# Reading a nanobody interface, mutation by mutation

Target, a RelE/ParE family toxin from Cryobacterium (possibly one domain of the full protein): MSFTLLLTREAASGLSILETKPQLVGRLKRVRTALGRLQLNPDDPALRSHKYVSLAGKKGEAVWDSYIEHRTPTAGRIYWHYGPGLDRITVVIITPHP

Binder, the starting nanobody of 125 residues: QVQLVESGGGSVQAGGSLRLSCAASGTVSSIEEMGWFRQAPGKEREGVAALDRDTGDTYYADSVKGRFTVSLDNAKNTVYLQMNSLKPEDTALYYCAARVNSRSSGPGRGLSFYWGQGTQVTVSA

Co-folded model of the target and the binder:
Amino acid sequence: MSFTLLLTREAASGLSILETKPQLVGRLKRVRTALGRLQLNPDDPALRSHKYVSLAGKKGEAVWDSYIEHRTPTAGRIYWHYGPGLDRITVVIITPHP
Amino acid sequence: QVQLVESGGGSVQAGGSLRLSCAASGTVSSIEEMGWFRQAPGKEREGVAALDRDTGDTYYADSVKGRFTVSLDNAKNTVYLQMNSLKPEDTALYYCAARVNSRSSGPGRGLSFYWGQGTQVTVSA
């Protein structure tokens, strides 16, 4: 089962910047790969997803932190939560901000 | 930590109705959303309907909007799926699902999703 990804304004803005800057094409590819993994299986080992206690969703949802690229900390993170909706994931922010 | 038991599946002719039930037990206070998925032979499991326990908001697959209604009886911890105007394309194994509060993340943490065993719905032409 796959999830429908919803993006906050902040996440969508970050992705839009990556899409408009040719020098960021490598970063964009890594981000899209990680988003695809998240959509297919949030438990994918490459994501190393874990709870991020310093942030909560709008309704208090638990926020998870996933690696964009395994063993490459500078590639950044995706912060997300489940829902609203059982087959949906909300992408809260993609770091580092471009 | 949460058990889900579906009932109400069966066979019906096209145009008919069925009502599925899913009773939750265990740590039910941790449940944030409940709802239904389905899986037809040779297809991937897909979301059908969901209900947020706090707000009462509902979410539906486009293919079932206007025909199916999800509802919740909080006193019984039971979610229902009223299926009207059934079509042969609705034939599938229907699963109850619950997403729980994941505050217990860490060593020994529980699952975020719990699933029922499934109940078969068969719609003949």
């Amino acid at each position: 089962m796959s999830f429908t990804l919803l993006l906050t304004r902040e996440a969508a803005s970050g992705l839009s910047i990556l899409e408009t800057k040719p020098q960021l094409v490598g970063r964009l590819k890594r981000v899209r790969t990680a988003l695809g993994r998240l959509q297919l299986n949030p438990d994918d080992p490459a994501l190393r997803s874990h709870k991020y206690v310093s942030l909560a969703g709008k309704k208090g949802e638990a926020v998870w932190d996933s690696y964009i690229e395994h063993r490459t900390p500078t590639a950044g993170r995706i912060y997300w939560h489940y829902g609203p909706g059982l087959d949906r994931i909300t992408v809260v922010i993609i770091t580092p901000h471009p | 930590q949460v058990q889900l038991v579906e009932s109400g599946g069966g066979s019906v002719q096209a145009g008919g109705s069925l009502r599925l039930s899913c009773a939750a037990s265990g740590t039910v206070s941790s449940i944030e959303e409940m709802g239904w998925f389905r899986q037809a032979p040779g297809k991937e499991r897909e979301g059908v309907a969901a209900l947020d326990r706090d707000t009462g908001d509902t979410y539906y697959a486009d293919s079932v909007k206007g025909r199916f209604t999800v509802s919740l009886d909080n006193a019984k911890n039971t979610v229902y799926l009223q299926m009207n105007s059934l079509k042969p394309e609705d034939t599938a194994l229907y699963y109850c699902a619950a997403r729980v509060n994941s505050r217990s993340s860490g060593p020994g943490r529980g699952l975020s999703f719990y699933w029922g065993q499934g109940t078969q719905v068969t719609v003949s032409a």

Toxins of this family are normally held in check by a partner antitoxin. Binder residues are numbered sequentially along the chain shown, not by an antibody scheme. Every structure and every outcome below is computed, not measured, so whether any of these designs really binds is unknown.

In the starting model, the nanobody sits against the target's loop from Gly83 to Asp87, the neighboring strand residue Tyr82, and the target's first residues. Binder Glu33, in the first binding loop (CDR1), packs on target Pro84, Gly85 and Leu86 and hydrogen-bonds to the backbone of the last two. Tyr59, in CDR2, packs on Pro84 and Gly85. In CDR3, Arg99 lies on Tyr82, Phe113 packs on Phe3 and Tyr82, and the backbones of Ser102 and Arg103 hydrogen-bond to Lys51. From the framework, Phe37 packs on Met1, Leu86 and Asp87, and Trp115 on Met1.

The starting design is the first running best. Each mutant is built on the running best of its moment and replaces it only if its predicted binding is better.

## Glu33Asp/Gly35His/Arg99His

Does the Glu33Asp/Gly35His/Arg99His mutant change how the binder binds the target?

It seems to: predicted binding weakens greatly, and the starting design stays in place. Before the change, Glu33 holds the Gly83–Asp87 loop by packing and hydrogen bonds, Arg99 packs on Tyr82, and Gly35 only grazes Leu86. The mutant has no reliable modelled pose, so its new contacts are unknown. Aspartate keeps glutamate's charge but is shorter, and may not reach as far; the three mutations can't be judged separately.

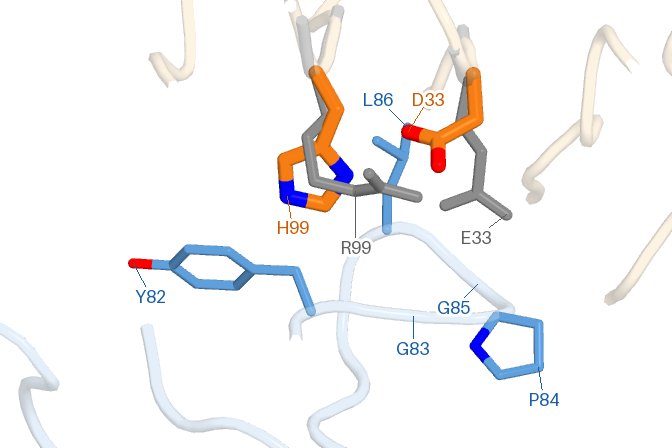
Close-up of Glu33Asp and Arg99His, with the mutant laid onto the earlier design's pose, near target residues Tyr82, Pro84, Gly85 and Leu86; the old side chains are gray, the new ones orange and the target's residues blue. In every panel, a dashed line is a polar contact in that particular model; the text goes by what most predictions agree on, which may be fewer bonds.

## Arg103Trp

Would one anticipate the Arg103Trp mutant to bind the target less well than the running best?

Yes, weaker binding is predicted, so Arg103 stays. In the running best, the backbone of this CDR3 residue hydrogen-bonds to target Lys51. In the mutant that bond is gone. Trp103 packs on target Ala62 instead, and binder Phe113 picks up contact with Leu86. The likely reading is that this extra nonpolar contact doesn't make up for the lost hydrogen bond.

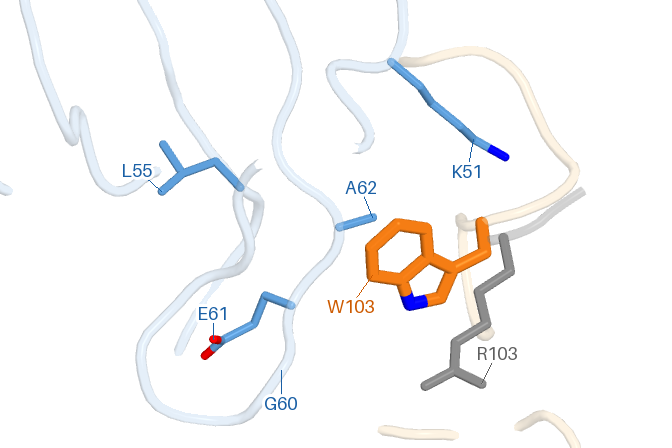
Close-up of Arg103Trp with target residues Lys51, Gly60, Glu61 and Ala62.

## Gly35Tyr/Ala98Gly/Ser105Thr

Gly35Tyr/Ala98Gly/Ser105Thr: keep or toss, binding-wise?

Toss; predicted binding worsens sharply, and the running best is unchanged. None of the three original residues does much at the interface: Gly35 and Ala98 lightly touch Leu86, and Ser105 lightly touches Lys51 and Trp64. The mutant's pose can't be trusted, so the contacts don't show what goes wrong. Putting a large tyrosine where glycine has no side chain is one plausible problem, but the mutations arrive together.

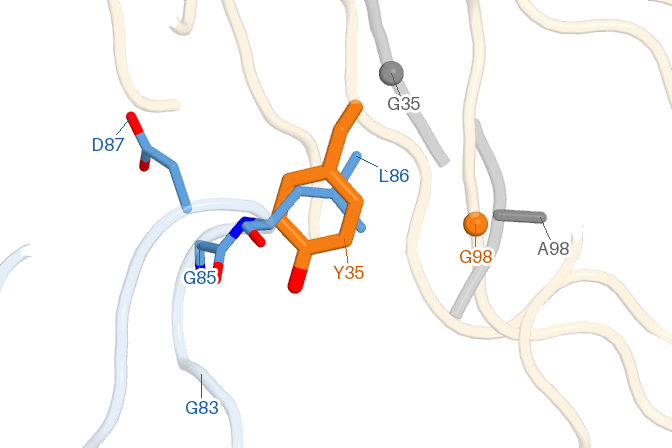
Close-up of Gly35Tyr and Ala98Gly, with the mutant laid onto the earlier design's pose, near target residues Gly83, Gly85, Leu86 and Asp87.

## Ser102Tyr

Does the Ser102Tyr mutation affect how the binder binds the target?

It appears to: binding is predicted to weaken, and Ser102 is retained. This CDR3 residue uses its backbone to hydrogen-bond to target Lys51, and it does so both before and after the change. The listed contacts therefore don't explain the loss. All they show is that the large tyrosine side chain gains no contact of its own.

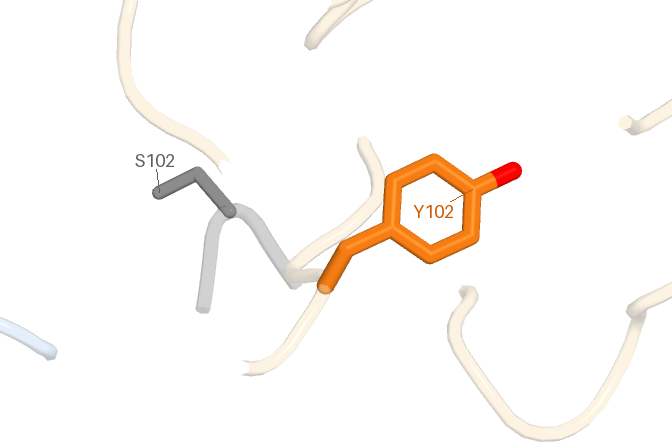
Close-up of Ser102Tyr, with the old binder laid onto the new pose; no target residue is close enough to be drawn.

## Asp52Tyr

Would one expect the Asp52Tyr mutant to bind less well than the running best?

No; better binding is predicted, and Tyr52 is carried forward. Asp52, in CDR2, only brushes target Lys59. Tyr52 packs on Lys59, Glu61 and Pro84 and hydrogen-bonds to Glu61. Nearby, Asp57 now packs on Lys59, Tyr59 hydrogen-bonds to Arg88, and the backbone of Gly47 hydrogen-bonds to Asp87. Glu33 gives up its hydrogen bond to Leu86's backbone but keeps the one to Gly85's. Tyrosine probably suits this spot because it offers both a broad ring and a polar hydroxyl.

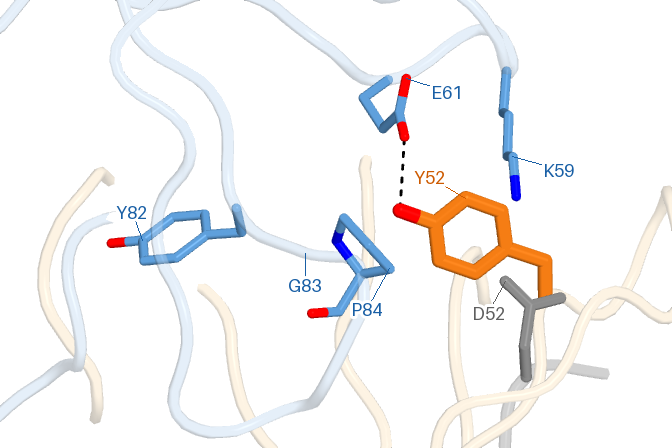
Close-up of Asp52Tyr with target residues Lys59, Glu61, Gly83 and Pro84.

## Glu32Ser/Tyr52Phe/Ala97Ile

Glu32Ser/Tyr52Phe/Ala97Ile: keep or toss?

Toss; the predicted loss of binding is large, and Tyr52 remains. Tyr52 has the most to lose, with its packing on Lys59, Glu61 and Pro84 and its hydrogen bond to Glu61. Glu32 lightly touches Gly60, Glu61 and Ala62, and Ala97 lightly touches Leu86. No dependable pose emerges for the mutant. Phenylalanine lacks the hydroxyl needed for the bond to Glu61, which may contribute, though the other two mutations could matter as much.

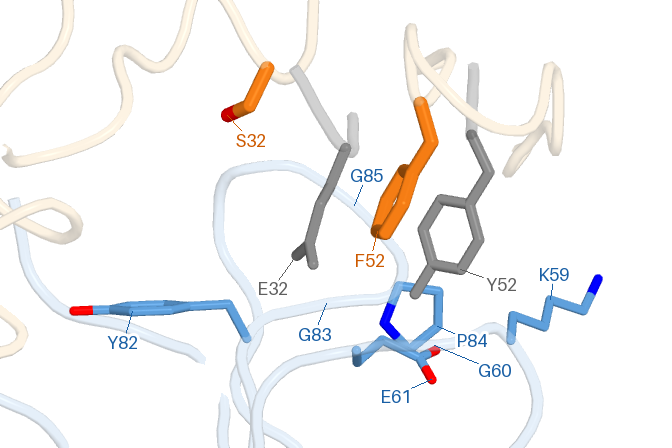
Close-up of Tyr52Phe and Glu32Ser with target residues Lys59, Gly60, Glu61 and Pro84.

## Tyr52Phe/Tyr59Trp/Arg109Ser

Does the Tyr52Phe/Tyr59Trp/Arg109Ser mutant bind the target differently?

It seems to: predicted binding falls steeply, and all three original residues stay. Each has a real role. Tyr52 hydrogen-bonds to Glu61, Tyr59 packs on Pro84, Gly85 and Arg88 and hydrogen-bonds to Arg88, and Arg109 packs on Met1 and Phe3 and hydrogen-bonds to Met1's backbone. The mutant's placement is too uncertain to read. Each mutation removes the polar group behind one of those bonds, a plausible shared cause, but their shares can't be separated.

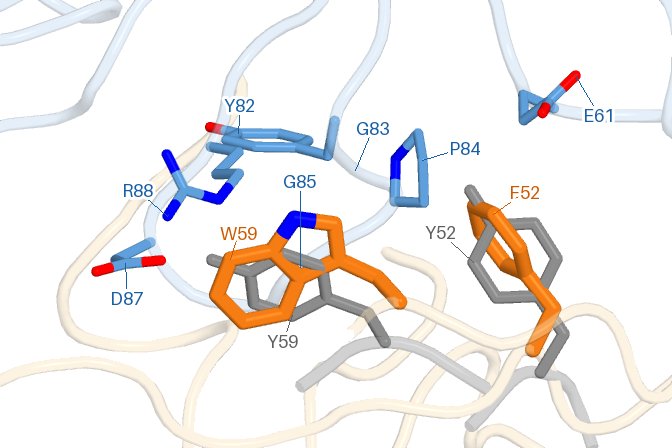
Close-up of Tyr52Phe and Tyr59Trp with target residues Glu61, Pro84, Gly85 and Arg88.

## Glu33Thr

Would one anticipate weaker binding from the Glu33Thr mutant than from the running best?

Yes, much weaker binding is predicted, so Glu33 is kept. Glu33 packs on target Gly85 and Leu86 and hydrogen-bonds to Gly85's backbone. With threonine there, the model no longer settles on a credible pose. This mutation is alone, so the loss is its own. Threonine is shorter than glutamate and carries no charge, and it probably can't stand in for it against this loop.

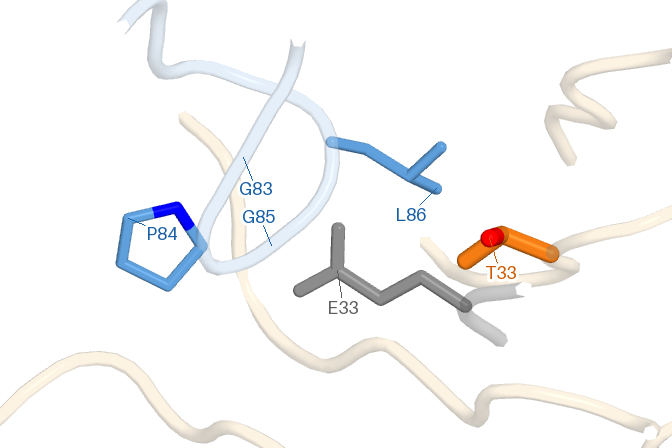
Close-up of Glu33Thr with target residues Gly83, Pro84, Gly85 and Leu86.

## Arg109Glu

Arg109Glu: keep or toss, binding-wise?

Toss; binding is predicted to worsen, and Arg109 stays. This CDR3 arginine packs on Met1 and Phe3 and hydrogen-bonds to Met1's backbone. Glu109 loses all of that and makes only a glancing contact with target Asp43, while binder Ser105 loses its hydrogen bond to Lys51. Swapping a positive charge for a negative one beside an aspartate is probably unfavorable.

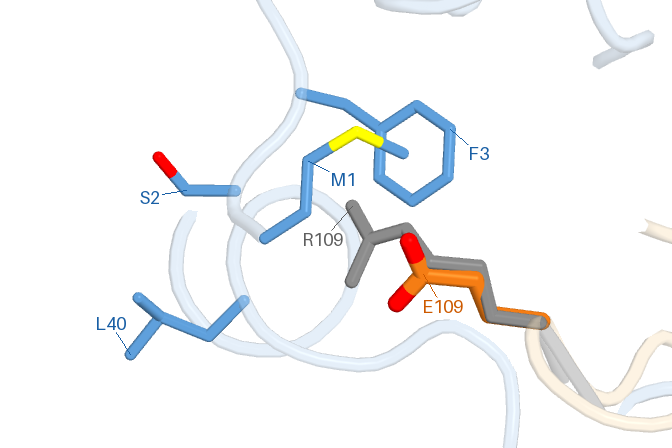
Close-up of Arg109Glu with target residues Met1, Ser2, Phe3 and Leu40.

## Asp57Tyr/Arg99Gln

Does the Asp57Tyr/Arg99Gln mutant affect binding to the target?

It seems to: binding is predicted to weaken greatly, and neither mutation is adopted. Asp57, in CDR2, packs on target Lys59 and forms a salt bridge with it, while Arg99 packs on Tyr82. No trustworthy pose is available to show what replaces them. Tyrosine can't form the salt bridge, which may cost binding, but this pair alone doesn't reveal which mutation does the harm.

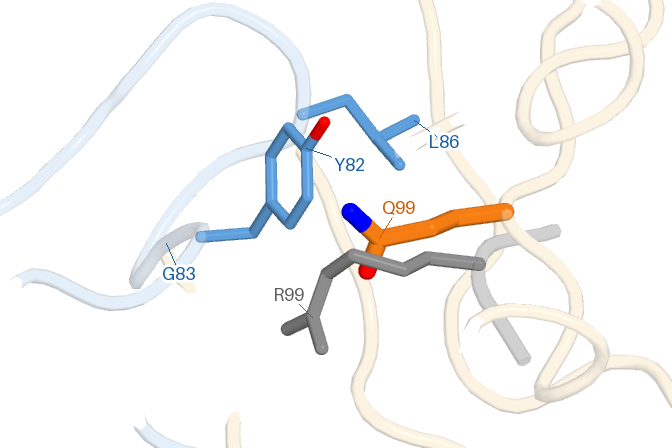
Close-up of Arg99Gln with target residues Tyr82, Gly83 and Leu86.

## Phe113Trp

Would the Phe113Trp mutant be expected to bind less well than the running best?

Yes, far weaker binding is predicted, and Phe113 remains. The contacts give little warning: phenylalanine and tryptophan alike pack on target Phe3, Tyr82 and Leu86. The one listed loss is Arg109's packing on Met1, which seems small beside the size of the drop. Tryptophan's extra bulk may fit poorly here, but the contacts don't settle it.

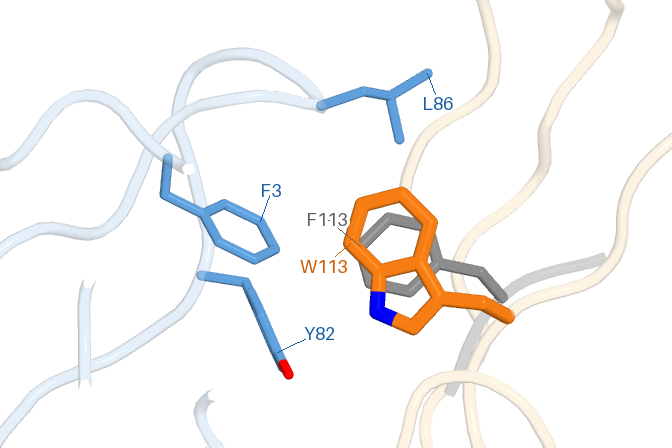
Close-up of Phe113Trp with target residues Phe3, Tyr82 and Leu86.

## Arg99Gln

Arg99Gln on its own: keep or toss?

Toss; predicted binding again drops sharply, and Arg99 stays. Arg99 packs on target Tyr82, and with glutamine the model loses confidence in the pose. This mutation is therefore enough by itself to cause a large loss, which leaves the effect of Asp57Tyr in the earlier pair unknown. Glutamine is polar but uncharged, so arginine's positive charge beside the aromatic ring may be what is missed.

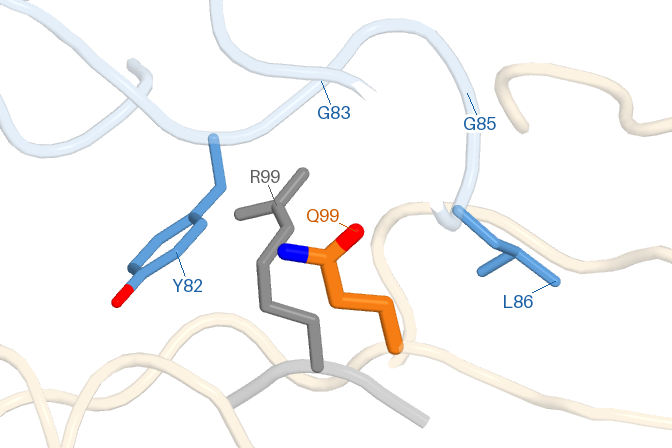
Close-up of Arg99Gln with target residues Tyr82, Gly83, Gly85 and Leu86.

## Val100Leu/Gly110Pro/Phe113Leu

Does the Val100Leu/Gly110Pro/Phe113Leu mutant alter how the binder binds the target?

It seems to: binding is predicted to improve, and all three mutations are carried forward. The pose shifts. Gly110 has no steady contact, whereas Pro110 packs on Pro42, Asp43, Ser49, Trp64, Trp80 and Tyr82. Leu113 trades Phe3 and Tyr82 for Met1 and keeps Leu86. Residue 100 touches nothing steadily either way. Arg109 gains a salt bridge with Asp43, while Asn101 and Ser105 lose hydrogen bonds to Lys51 and Pro107 leaves Pro42. Proline's nonpolar surface probably suits the aromatic residues, but the credit belongs to the trio.

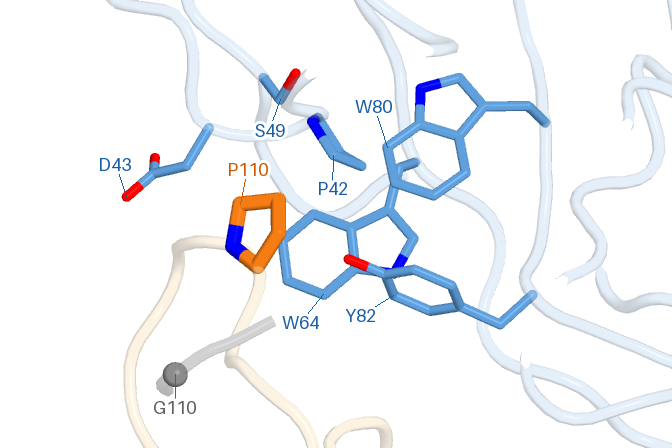
Close-up of Gly110Pro, with the old binder laid onto the new pose, near target residues Pro42, Trp64, Trp80 and Tyr82.

## Arg99Ser/Ser102Val

Would one anticipate the Arg99Ser/Ser102Val mutant to bind less well than the running best?

Yes, much weaker binding is predicted, so both residues stay. Arg99 packs on Tyr82; Ser102 packs on Trp64, and its backbone hydrogen-bonds to Lys51. The mutant yields no pose firm enough to interpret. Serine is small and uncharged, a poor substitute for arginine beside Tyr82, though valine's part can't be told apart.

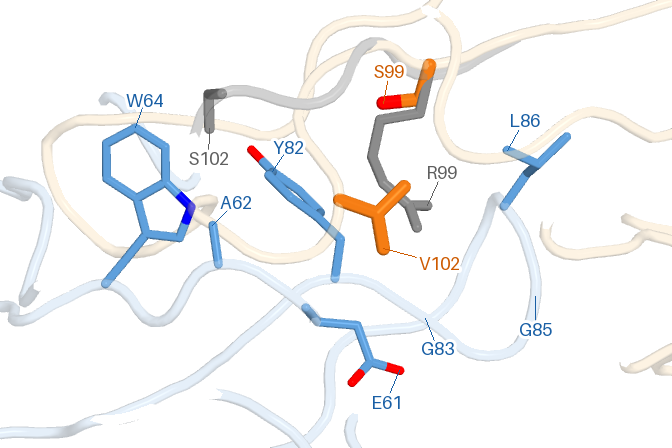
Close-up of Ser102Val and Arg99Ser, with the mutant laid onto the earlier design's pose, near target residues Glu61, Trp64, Tyr82 and Leu86.

## Glu32Leu/Ser102Asp

Glu32Leu/Ser102Asp: keep or toss, binding-wise?

Keep; predicted binding improves, and both mutations are carried forward. Glu32 barely meets Glu61 and Ala62, while Leu32 packs on Glu61. At 102, the backbone bond to Lys51 and the packing on Trp64 give way to an aspartate that packs on Lys51 and forms a salt bridge with it. Arg99 adds packing on Phe3 and a hydrogen bond to Leu86's backbone, and Asn101 adds one to Gly60's backbone. Trp115 lets go of Met1. Pairing opposite charges at Lys51 is a likely benefit, but the two mutations aren't tested apart.

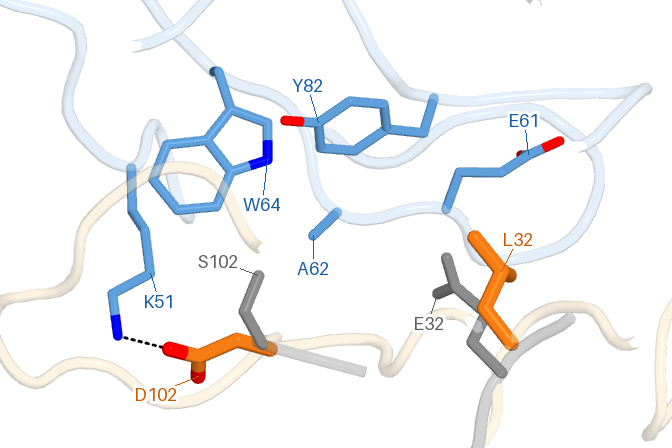
Close-up of Ser102Asp and Glu32Leu with target residues Lys51, Glu61, Ala62 and Trp64.

## Ala97Asp

Does the Ala97Asp mutation affect how the binder binds the target?

It seems to: a large loss of binding is predicted, and Ala97 is kept. This small CDR3 residue only skims target Leu86, and the mutant has no pose worth reading. A charged side chain is probably unwelcome next to a nonpolar leucine.

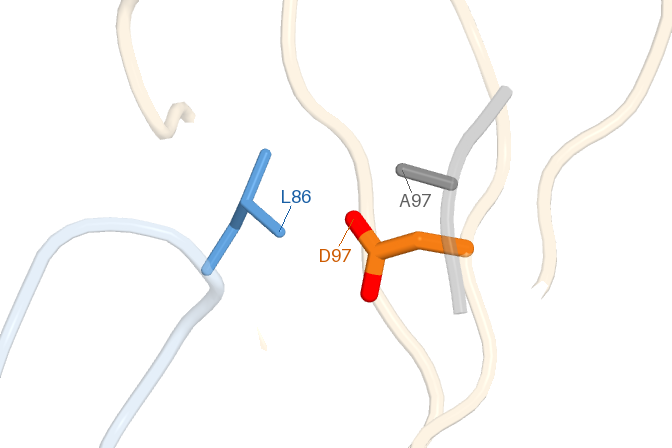
Close-up of Ala97Asp with target residue Leu86.

## Pro110Ala

Would the Pro110Ala mutant be expected to bind less well than the running best?

Yes, far weaker binding is predicted, and Pro110 stays. Pro110 packs on Pro42, Asp43, Ser49, Trp64, Trp80 and Tyr82; Ala110 has no steady contact, and the pose shifts. Pro107 moves onto Pro42 and Asp43, and Arg99 swaps Phe3 for Leu86. Glu33 loses Pro84, and Asn101 loses its bond to Gly60's backbone. Alanine is smaller and probably can't cover the same surface. Tested alone, this mutation shows that the running best depends on Pro110.

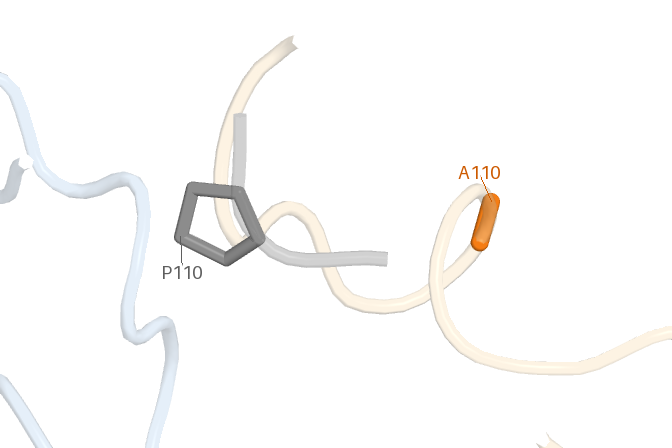
Close-up of Pro110Ala, with the old binder laid onto the new pose; no target residue is close enough to be drawn.

## The final design

The overall best is the Glu32Leu/Ser102Asp mutant, which also carries Asp52Tyr, Val100Leu, Gly110Pro and Phe113Leu. It is predicted to bind far better than the start, with a confident modelled interface.

Final binder sequence: QVQLVESGGGSVQAGGSLRLSCAASGTVSSILEMGWFRQAPGKEREGVAALYRDTGDTYYADSVKGRFTVSLDNAKNTVYLQMNSLKPEDTALYYCAARLNDRSSGPGRPLSLYWGQGTQVTVSA

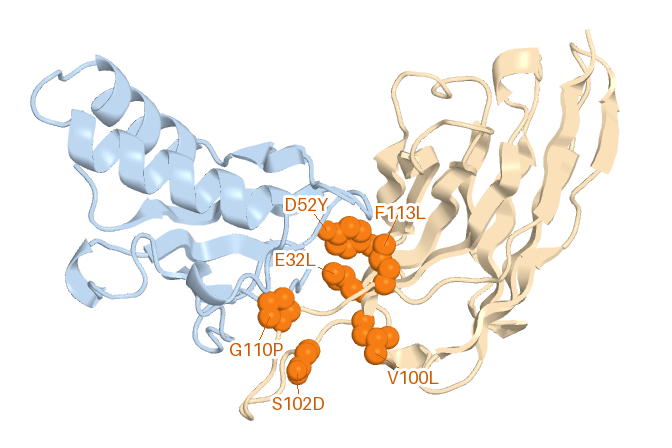
The whole final complex, with the target pale blue, the binder pale orange and the side chains that differ from the start shown as orange spheres.

## What this target wants from a binder

The predictions favor a binder that matches charge at the target's edges and places compact nonpolar groups at its aromatic center. Glu33 should stay: threonine alone costs a great deal, and aspartate fails in company. Arg99, beside Tyr82, looks just as important, since glutamine alone is enough for a large loss.

Toward Lys59 and Glu61, position 52 favors tyrosine over aspartate. Phenylalanine there appears only in losing combinations, so the value of the hydroxyl is likely but unproven. Asp57 pairs with Lys59, and Asp102 with Lys51. Aspartate at 102 is favored only together with Leu32, while tyrosine there is worse. Arg109 suits Asp43, and glutamate in its place weakens binding.

Pro110 covers the patch around Trp64, Trp80 and Tyr82, and cutting it back to alanine is costly. At 113, tryptophan is strongly disfavored, whereas leucine is accepted alongside Pro110 and Leu100. Arg103 is better left alone than changed to tryptophan. Near Leu86, the predictions advise against a charge at position 97; larger residues at 35 and 97 appear only in failed combinations, so caution there is reasonable but not established.